# Mutating a minibinder against a Bacillales NUDIX domain-containing protein

The site on this target, a NUDIX domain-containing protein from Bacillales, posed a problem of mixed chemistry. Leucine, phenylalanine and isoleucine lay among lysines and acidic loop residues, so a binder had to cover nonpolar surface while accommodating charges of both signs.

Target sequence: MNFPVSIKGIIIREDNVLLLKNERNEWELPGGRLEKGEAPQKCLIREIKEELNIDCTVKQLVDTWVYEVLPGKQVFIVIYYCECDDFSQLKISEEHVEYGWVSLSKLKQSQIPEGYLNSIFKVI

Starting 67-residue binder: NVTEQDLAELREGYAESMGEEQEELREEEESEDPDEDFIRDTRIIIAIRRRRFAQLMARLEAELAAQ

Structure prediction before any mutation:
């Protein structure tokens, strides 16, 4: 059984959370696939830098859950809280994703998988 | 624009999430061999979350009042 692991980060600025829009038109947390031999925190720093061009500090582990992306296709999601002091260089990777600062007050109306929504609520 | 319903939904989600964390704390406090580090750390997290949420709600309530 292959059971991929993705490391995701919650980044909050005032009353907004930083999210990426995927190809299914759903919001998701930034982050990505854990590589063999890679520490989870290093994976998260690497992925956020690749996706958004920002340098973050990984803080506490918030949540884990199994996301069934498609029937029979599961990904183990590990979620950390992250802090970033400087968003001035924020730039989405040109090829692949849209990003947004989504208001915490609008999250329940947003198209976001419940596991991400639940994890964000554990930080606020 | 933020609405009263937005704030109500946020409060409900927070209350549910915090209730689950407080229950986990209570279960550990009442266990036969409690993990003192977990208890200490969880109490700190709960305090931080309460303060953050109060600050978030204060900002959003001010935004609603200004509309």
């Amino acid at each position: 059984m292959n059971f991929p692991v993705s490391i995701k980060g919650i980044i909050i600025r005032e009353d907004n959370v930083l999210l990426l829009k995927n190809e299914r038109n759903e919001w998701e947390l930034p982050g990505g696939r854990l590589e063999k031999g890679e520490a989870p925190q290093k994976c998260l720093i690497r992925e956020i830098k690749e996706e958004l061009n920002i340098d973050c500090t990984v803080k506490q582990l918030v949540d884990t859950w199994v996301y069934e992306v498609l029937p029979g296709k599961q990904v183990f999601i590990v979620i950390y809280y992250c802090e970033c002091d400087d968003f001035s260089q924020l730039k989405i990777s040109e090829e692949h994703v849209e990003y947004g600062w989504v208001s915490l007050s609008k999250l329940k109306q947003s198209q976001i998988p419940e596991g991400y929504l639940n994890s964000i609520f554990k930080v606020i | 624009n933020v609405t009263e319903q937005d704030l109500a939904e946020l409060r409900e989600g927070y209350a549910e999430s915090m209730g689950e964390e407080q229950e986990e704390l209570r279960e550990e406090e009442e266990s036969e061999d409690p993990d003192e580090d977990f208890i200490r750390d969880t109490r700190i997290i709960i305090a931080i979350r309460r303060r953050r949420f109060a600050q978030l709600m204060a900002r959003l309530e001010a935004e609603l009042a200004a509309q």

All structures, and whether binding rose or fell, were computed predictions that no measurement confirmed. Each variant was made from the template, meaning the best binder up to that point.

## R52→A

Binder R52, in helix 2, only grazed target Y81 and V123. As a result of R52→A, predicted affinity fell sharply, and no reliable pose emerged. The arginine's sparse contacts did not explain so large a loss.

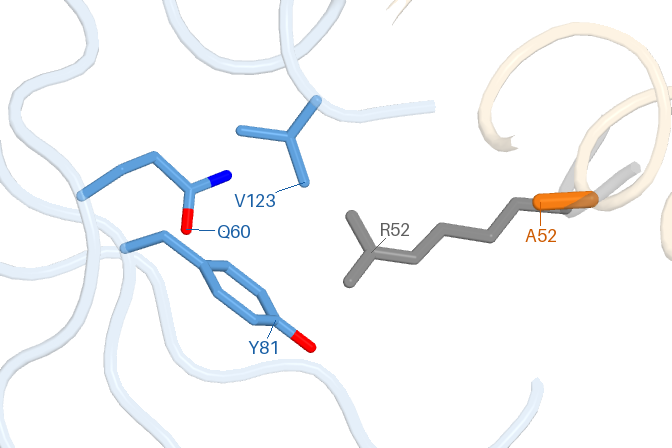
R52→A in the template's pose near target Q60, Y81 and V123, with the old side chain gray, the new one orange and target residues blue. In every panel, a dashed line is a polar contact in that particular model; some don't hold up in repeat predictions, and the text doesn't count them.

## E21→Q

Binder E21, in helix 1, had no lasting contact with the target. The E21→Q variant was predicted to engage the target more strongly than the template did, and replaced it. Q21 made no steady contact either, and binder F53 lost its packing against target I124, so the contacts left the gain unexplained.

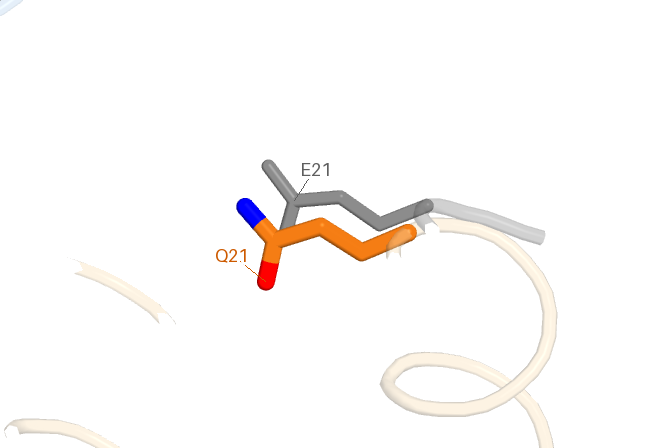
E21→Q, with no target residue near enough to draw.

## S17→V and R26→E

In binder helix 1, S17 rested against target F121 and hydrogen-bonded to its backbone, while R26 had no steady partner. Predicted affinity after both mutations stood below the template's. V17 packed against target F121 and K122, but the hydrogen bonds from binder positions 17 and 49 to the F121 backbone were gone. Valine's lack of a hydroxyl may have mattered, though neither mutation was tested alone.

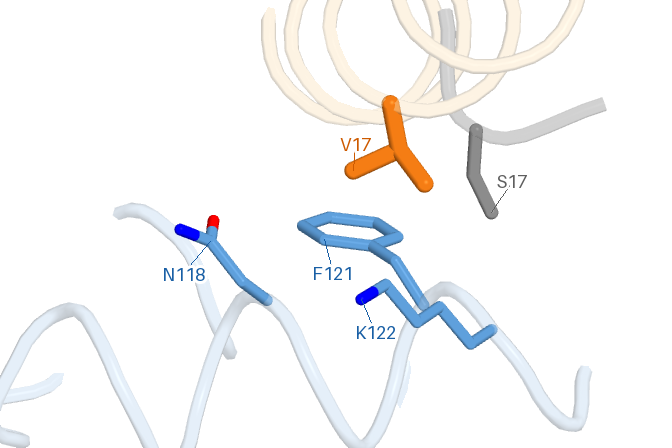
S17→V beside target N118, F121 and K122.

## D6→Y and Y14→W

In binder helix 1, D6 formed a salt bridge with target K106 and a hydrogen bond with Q109, while Y14 lay against target I124. When both mutations were introduced, modelled binding declined steeply. The binder could not be placed with confidence. Losing the salt bridge was a plausible cause, as was the bulk of either new ring.

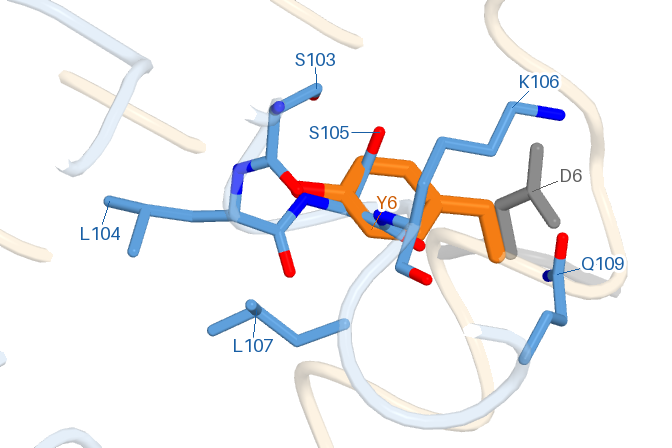
D6→Y in the template's pose, near target S105, K106 and Q109.

## G13→E and S17→I

Binder G13, in helix 1, brushed target K108 and F121, and binder S17 hydrogen-bonded to the F121 backbone. In predicted binding, the template had a large advantage over this variant. No dependable complex was found. Two larger side chains may have crowded target F121, but their effects could not be separated.

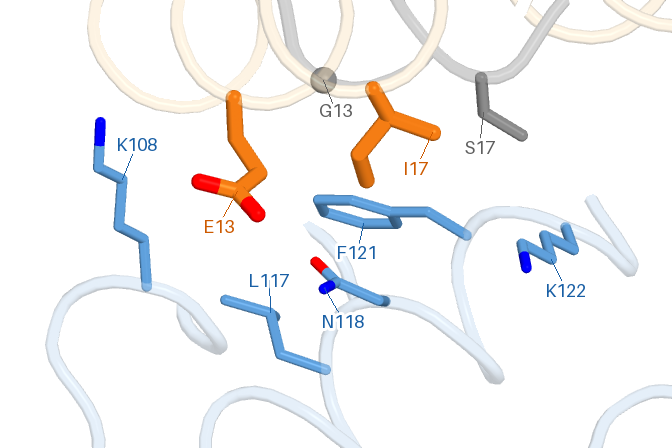
G13→E and S17→I near target K108, L117, F121 and K122.

## G13→W

Binder G13 lay just within reach of target K108 and F121. As a result of G13→W alone, computed affinity dropped greatly, leaving no trustworthy pose. The helix probably approached the target too closely here to admit an indole ring.

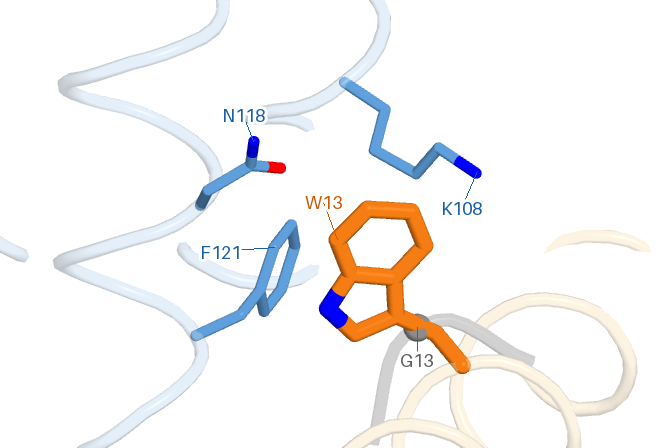
G13→W beside target K108, N118 and F121.

## L10→R

Binder L10, in helix 1, packed against target S105 and F121. The L10→R variant was predicted to engage the target far less strongly than the template did. Its placement was uncertain, likely because a charged group was costly to bury against a phenyl ring.

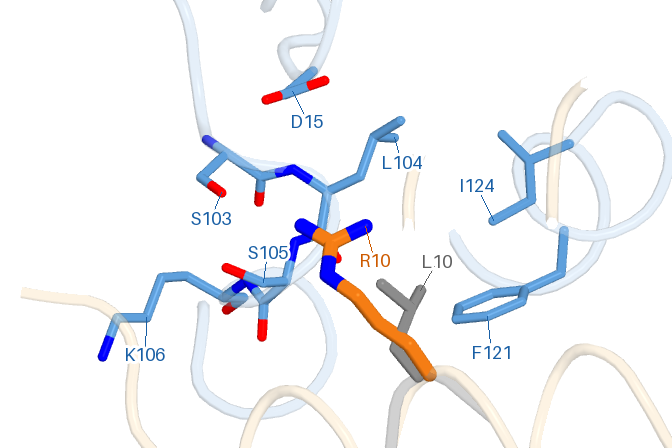
L10→R in the template's pose, near target L104, S105, F121 and I124.

## L60→F

Binder L60, in helix 2, touched target S105. Predicted affinity after L60→F stood above the template's, and the mutation was carried forward. F60 reached target D15 and L104 as well as S105. Elsewhere, binder R52 gained packing against target V123 and I124, and binder E9 against target K108, although some other helix 1 contacts lapsed. The broad ring probably covered this loop surface better than leucine had.

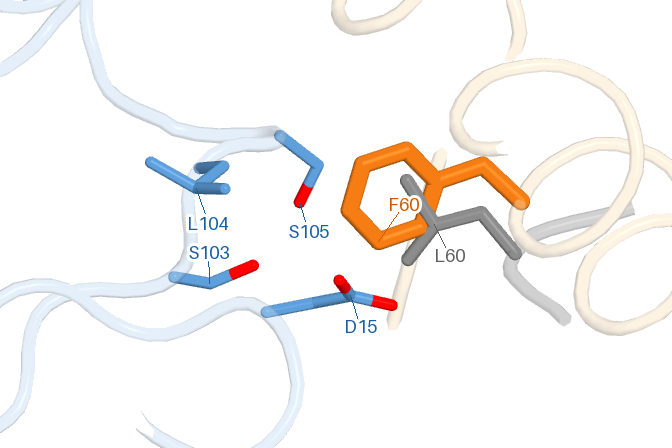
L60→F beside target D15, S103, L104 and S105.

## G13→M

Binder G13 still made only glancing contact with target K108 and F121. When G13→M was introduced, predicted binding declined sharply. M13 packed against target K108, L117 and F121, yet binder E9 and R52 lost their recently gained packing. As with the other substitutions here, a side chain seemed to disturb how the helix sat.

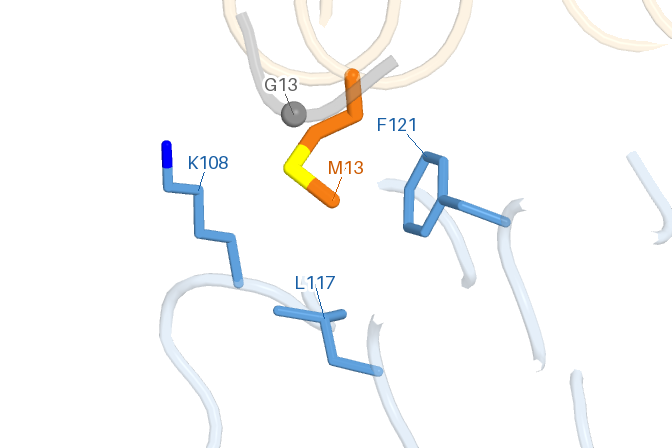
G13→M beside target K108, L117 and F121.

## V2→K and L10→V

V2, in the binder's opening loop, skimmed target S105, and binder L10 leaned on target F121. The computed comparison favored the template by a wide margin. K2 formed a salt bridge with target D15 while binder R59 lost its own, and V10 touched target S105 instead of F121. Either competition for the aspartate or valine's shorter reach could have been responsible.

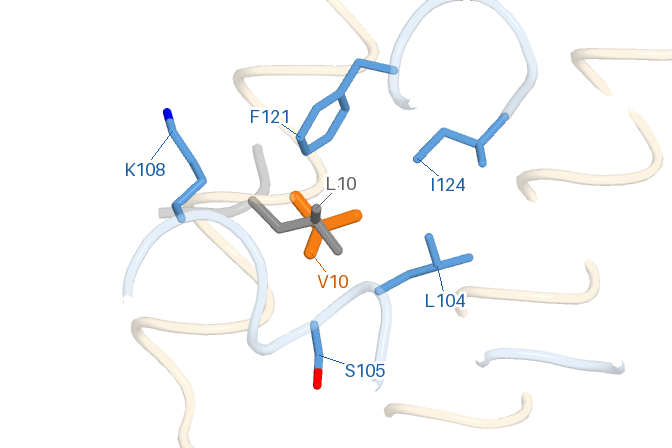
L10→V near target L104, S105 and F121.

## R59→Y

Binder R59, in helix 2, formed a salt bridge with target D15. As a result of R59→Y, predicted affinity decreased greatly, and no convincing pose remained. A neutral ring presumably could not replace the charge pairing.

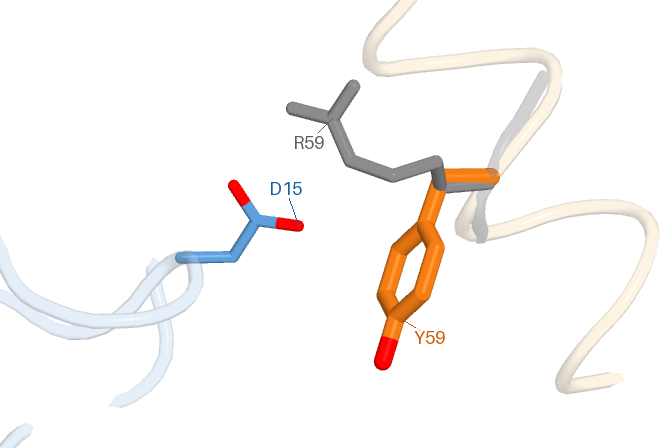
R59→Y in the template's pose, beside target D15.

## F60→N

Binder F60 covered target D15, L104 and S105. The F60→N variant was modelled as engaging the target much less strongly than the template did. The binder adopted a different pose, in which N60 had no stable partner. A small polar amide probably could not supply the packing that leucine gave and phenylalanine extended.

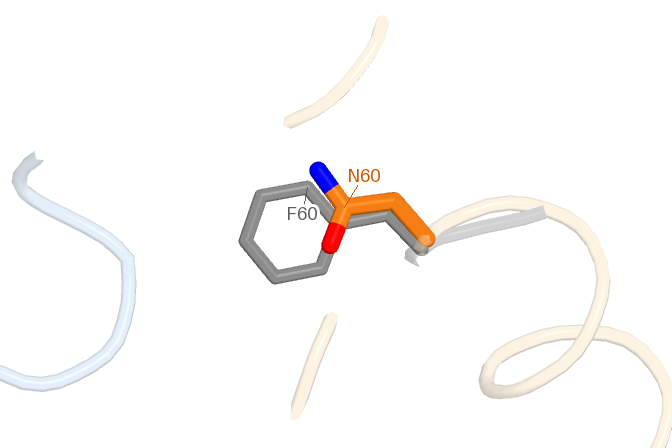
F60→N with the old binder laid onto the variant's pose and no target residue near enough to draw.

## E16→Y

Binder E16, in helix 1, had no persistent target contact. Expected affinity after E16→Y stood below the template's. Y16 found no partner either, while binder R52 and L56 lost their packing against target I124. Removing a negative charge near target K108 may have contributed, but no direct contact established this.

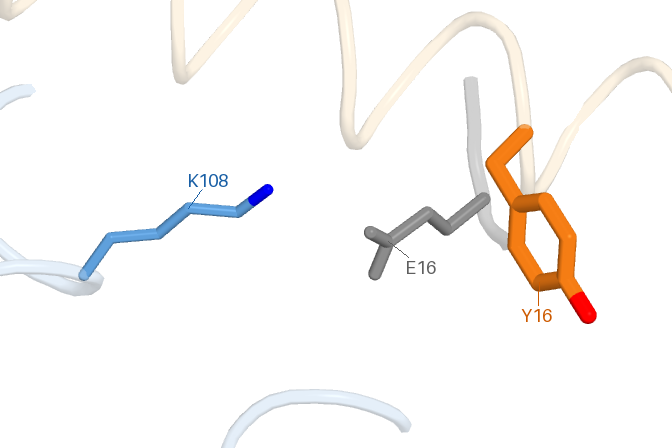
E16→Y near target K108.

## R59→H

Binder R59 paired with the carboxylate of target D15. When R59→H was introduced, predicted binding declined steeply. H59 still touched that aspartate but made no salt bridge. Because histidine is mostly neutral, this result and the tyrosine variant suggested that the position needed positive charge and reach.

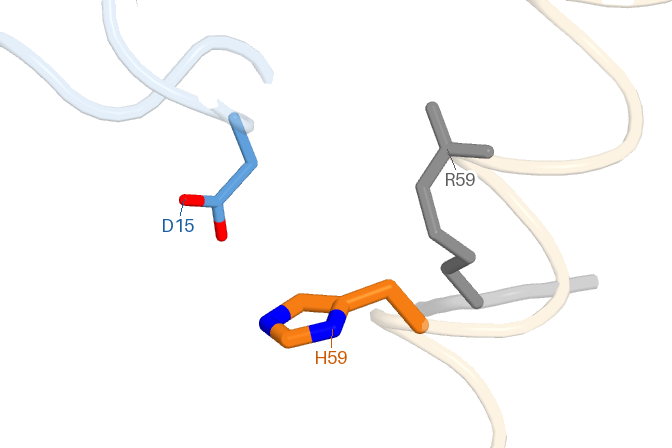
R59→H beside target D15.

## E9→Q and L56→N

Binder E9, in helix 1, lay against target K108, and L56, in binder helix 2, contacted target D15, L104 and I124. In modelled binding, the advantage went heavily to the template. The variant had no well-defined pose. An amide between nonpolar target residues was a likely liability, though the lost charge at position 9 could also have counted.

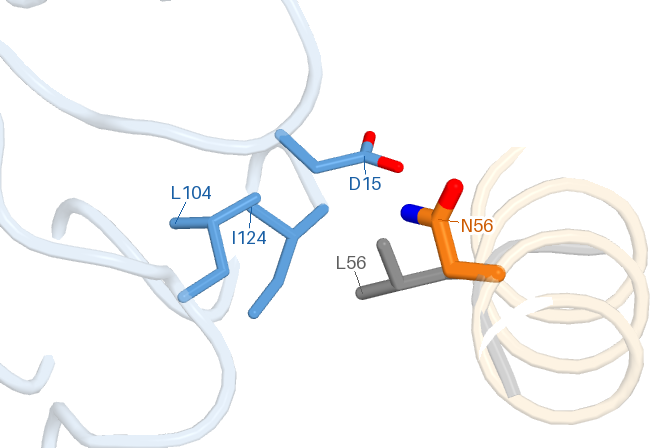
L56→N in the template's pose, near target D15, L104 and I124.

## D6→S and E16→R

Binder D6 bonded to target K106 and Q109, while binder E16 lacked a steady partner. As a result of the two mutations, predicted affinity fell sharply. S6 merely brushed target S105 and Q109, R16 grazed target N118, and binder N1 lost its backbone hydrogen bond to target K106. Both mutations made helix 1 less negative, which probably suited the target's lysines poorly.

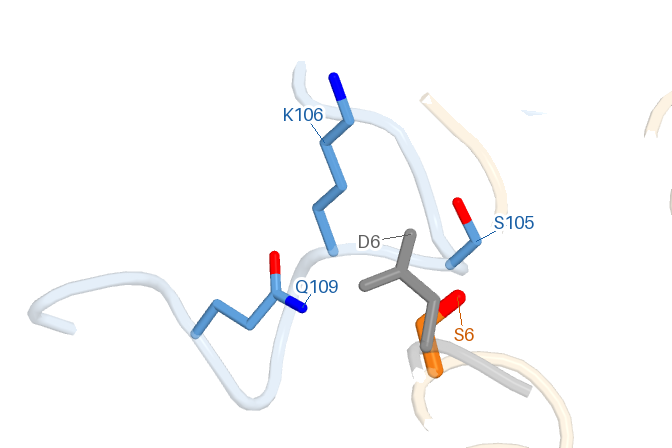
D6→S beside target S105, K106 and Q109.

## E9→Q and L10→K

Binder E9 and L10 rested on target K108 and F121, respectively. The variant was predicted to engage the target far more weakly than the template did, and could not be positioned reliably. This echoed L10→R and suggested that charge was unwelcome at position 10, although E9→Q was not isolated.

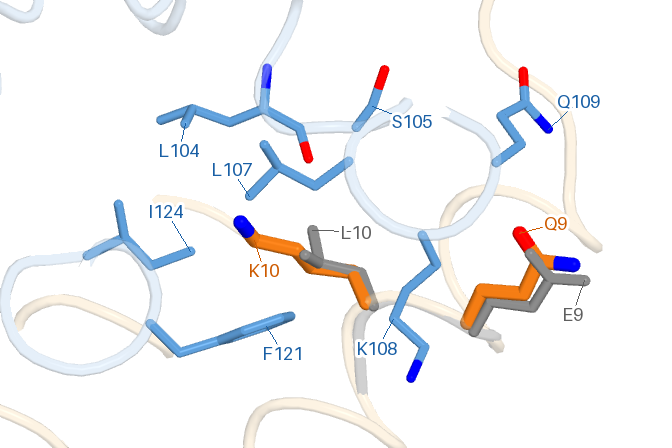
E9→Q and L10→K in the template's pose, near target L104, K108, Q109 and F121.

## Y14→F and E63→R

Binder Y14 now packed against target F121, and E63, in binder helix 2, had no steady contact. Predicted affinity after both mutations stood above the template's, and both were kept. F14 retained the ring contact, while R63 formed a salt bridge with target D15. Turning a like charge into an opposite one was a plausible reason, but removing the tyrosine hydroxyl may also have helped.

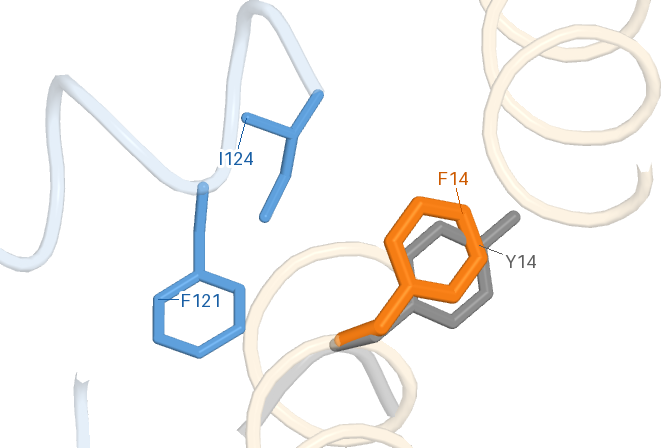
Y14→F beside target F121 and I124.

## F14→W

Binder F14 sat against target F121. When F14→W was introduced, predicted binding held about steady, and the template was retained. W14 touched target F121 and I124 and hydrogen-bonded to the I124 backbone, with no clear benefit. This tolerance pointed to D6→Y as the likelier problem in the earlier pairing with tryptophan, though the template had since changed.

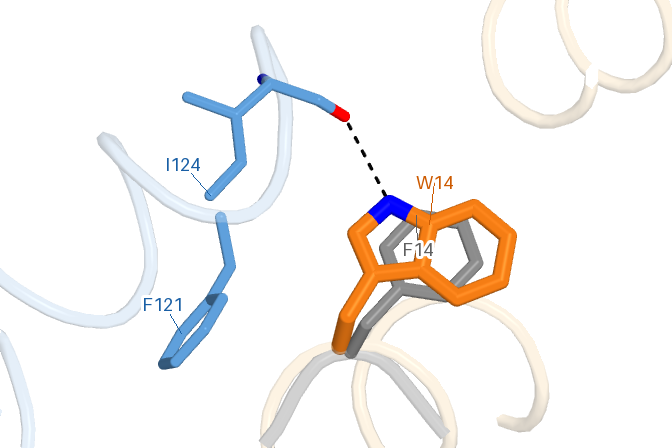
F14→W beside target F121 and I124.

## The final design

The best design carried E21→Q, L60→F, Y14→F and E63→R. It was predicted to bind far better than the starting binder, with a confidently modelled interface.

Final sequence: NVTEQDLAELREGFAESMGEQQEELREEEESEDPDEDFIRDTRIIIAIRRRRFAQLMARFEARLAAQ

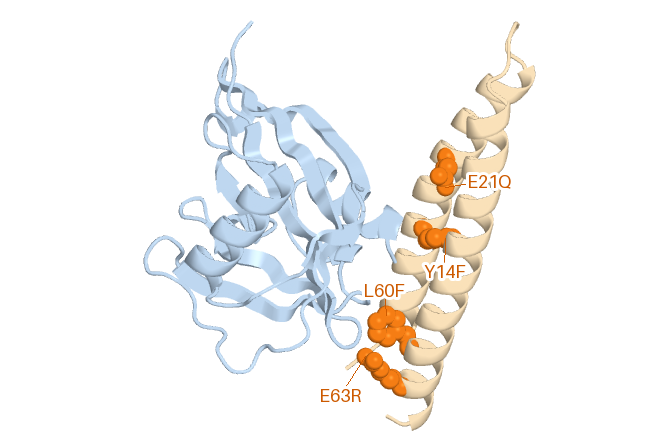
The whole final complex, with the target pale blue, the binder pale orange and side chains that differ from the start as orange spheres.

## What the predictions favored

The predictions favored a nonpolar center: binder L10 and an aromatic residue at position 14 against target F121, binder L56 against target L104 and I124, and binder F60 over target L104 and S105. Complementary charges flanked it. On helix 1, binder D6, E9 and E16 met target K106, K108 and Q109 in the final model, and on helix 2, binder R59 and R63 both paired with target D15. Binder R49 and R52 hydrogen-bonded to the target backbone from F121 to V123.

The predictions disfavored larger residues in place of binder G13, positive charge at position 10, a small polar residue at 60, and loss of arginine at 52 or 59. Paired mutations argued more tentatively for keeping binder D6, S17 and L56. Extra contacts at a mutated position did not by themselves improve predicted binding, particularly when packing was lost elsewhere.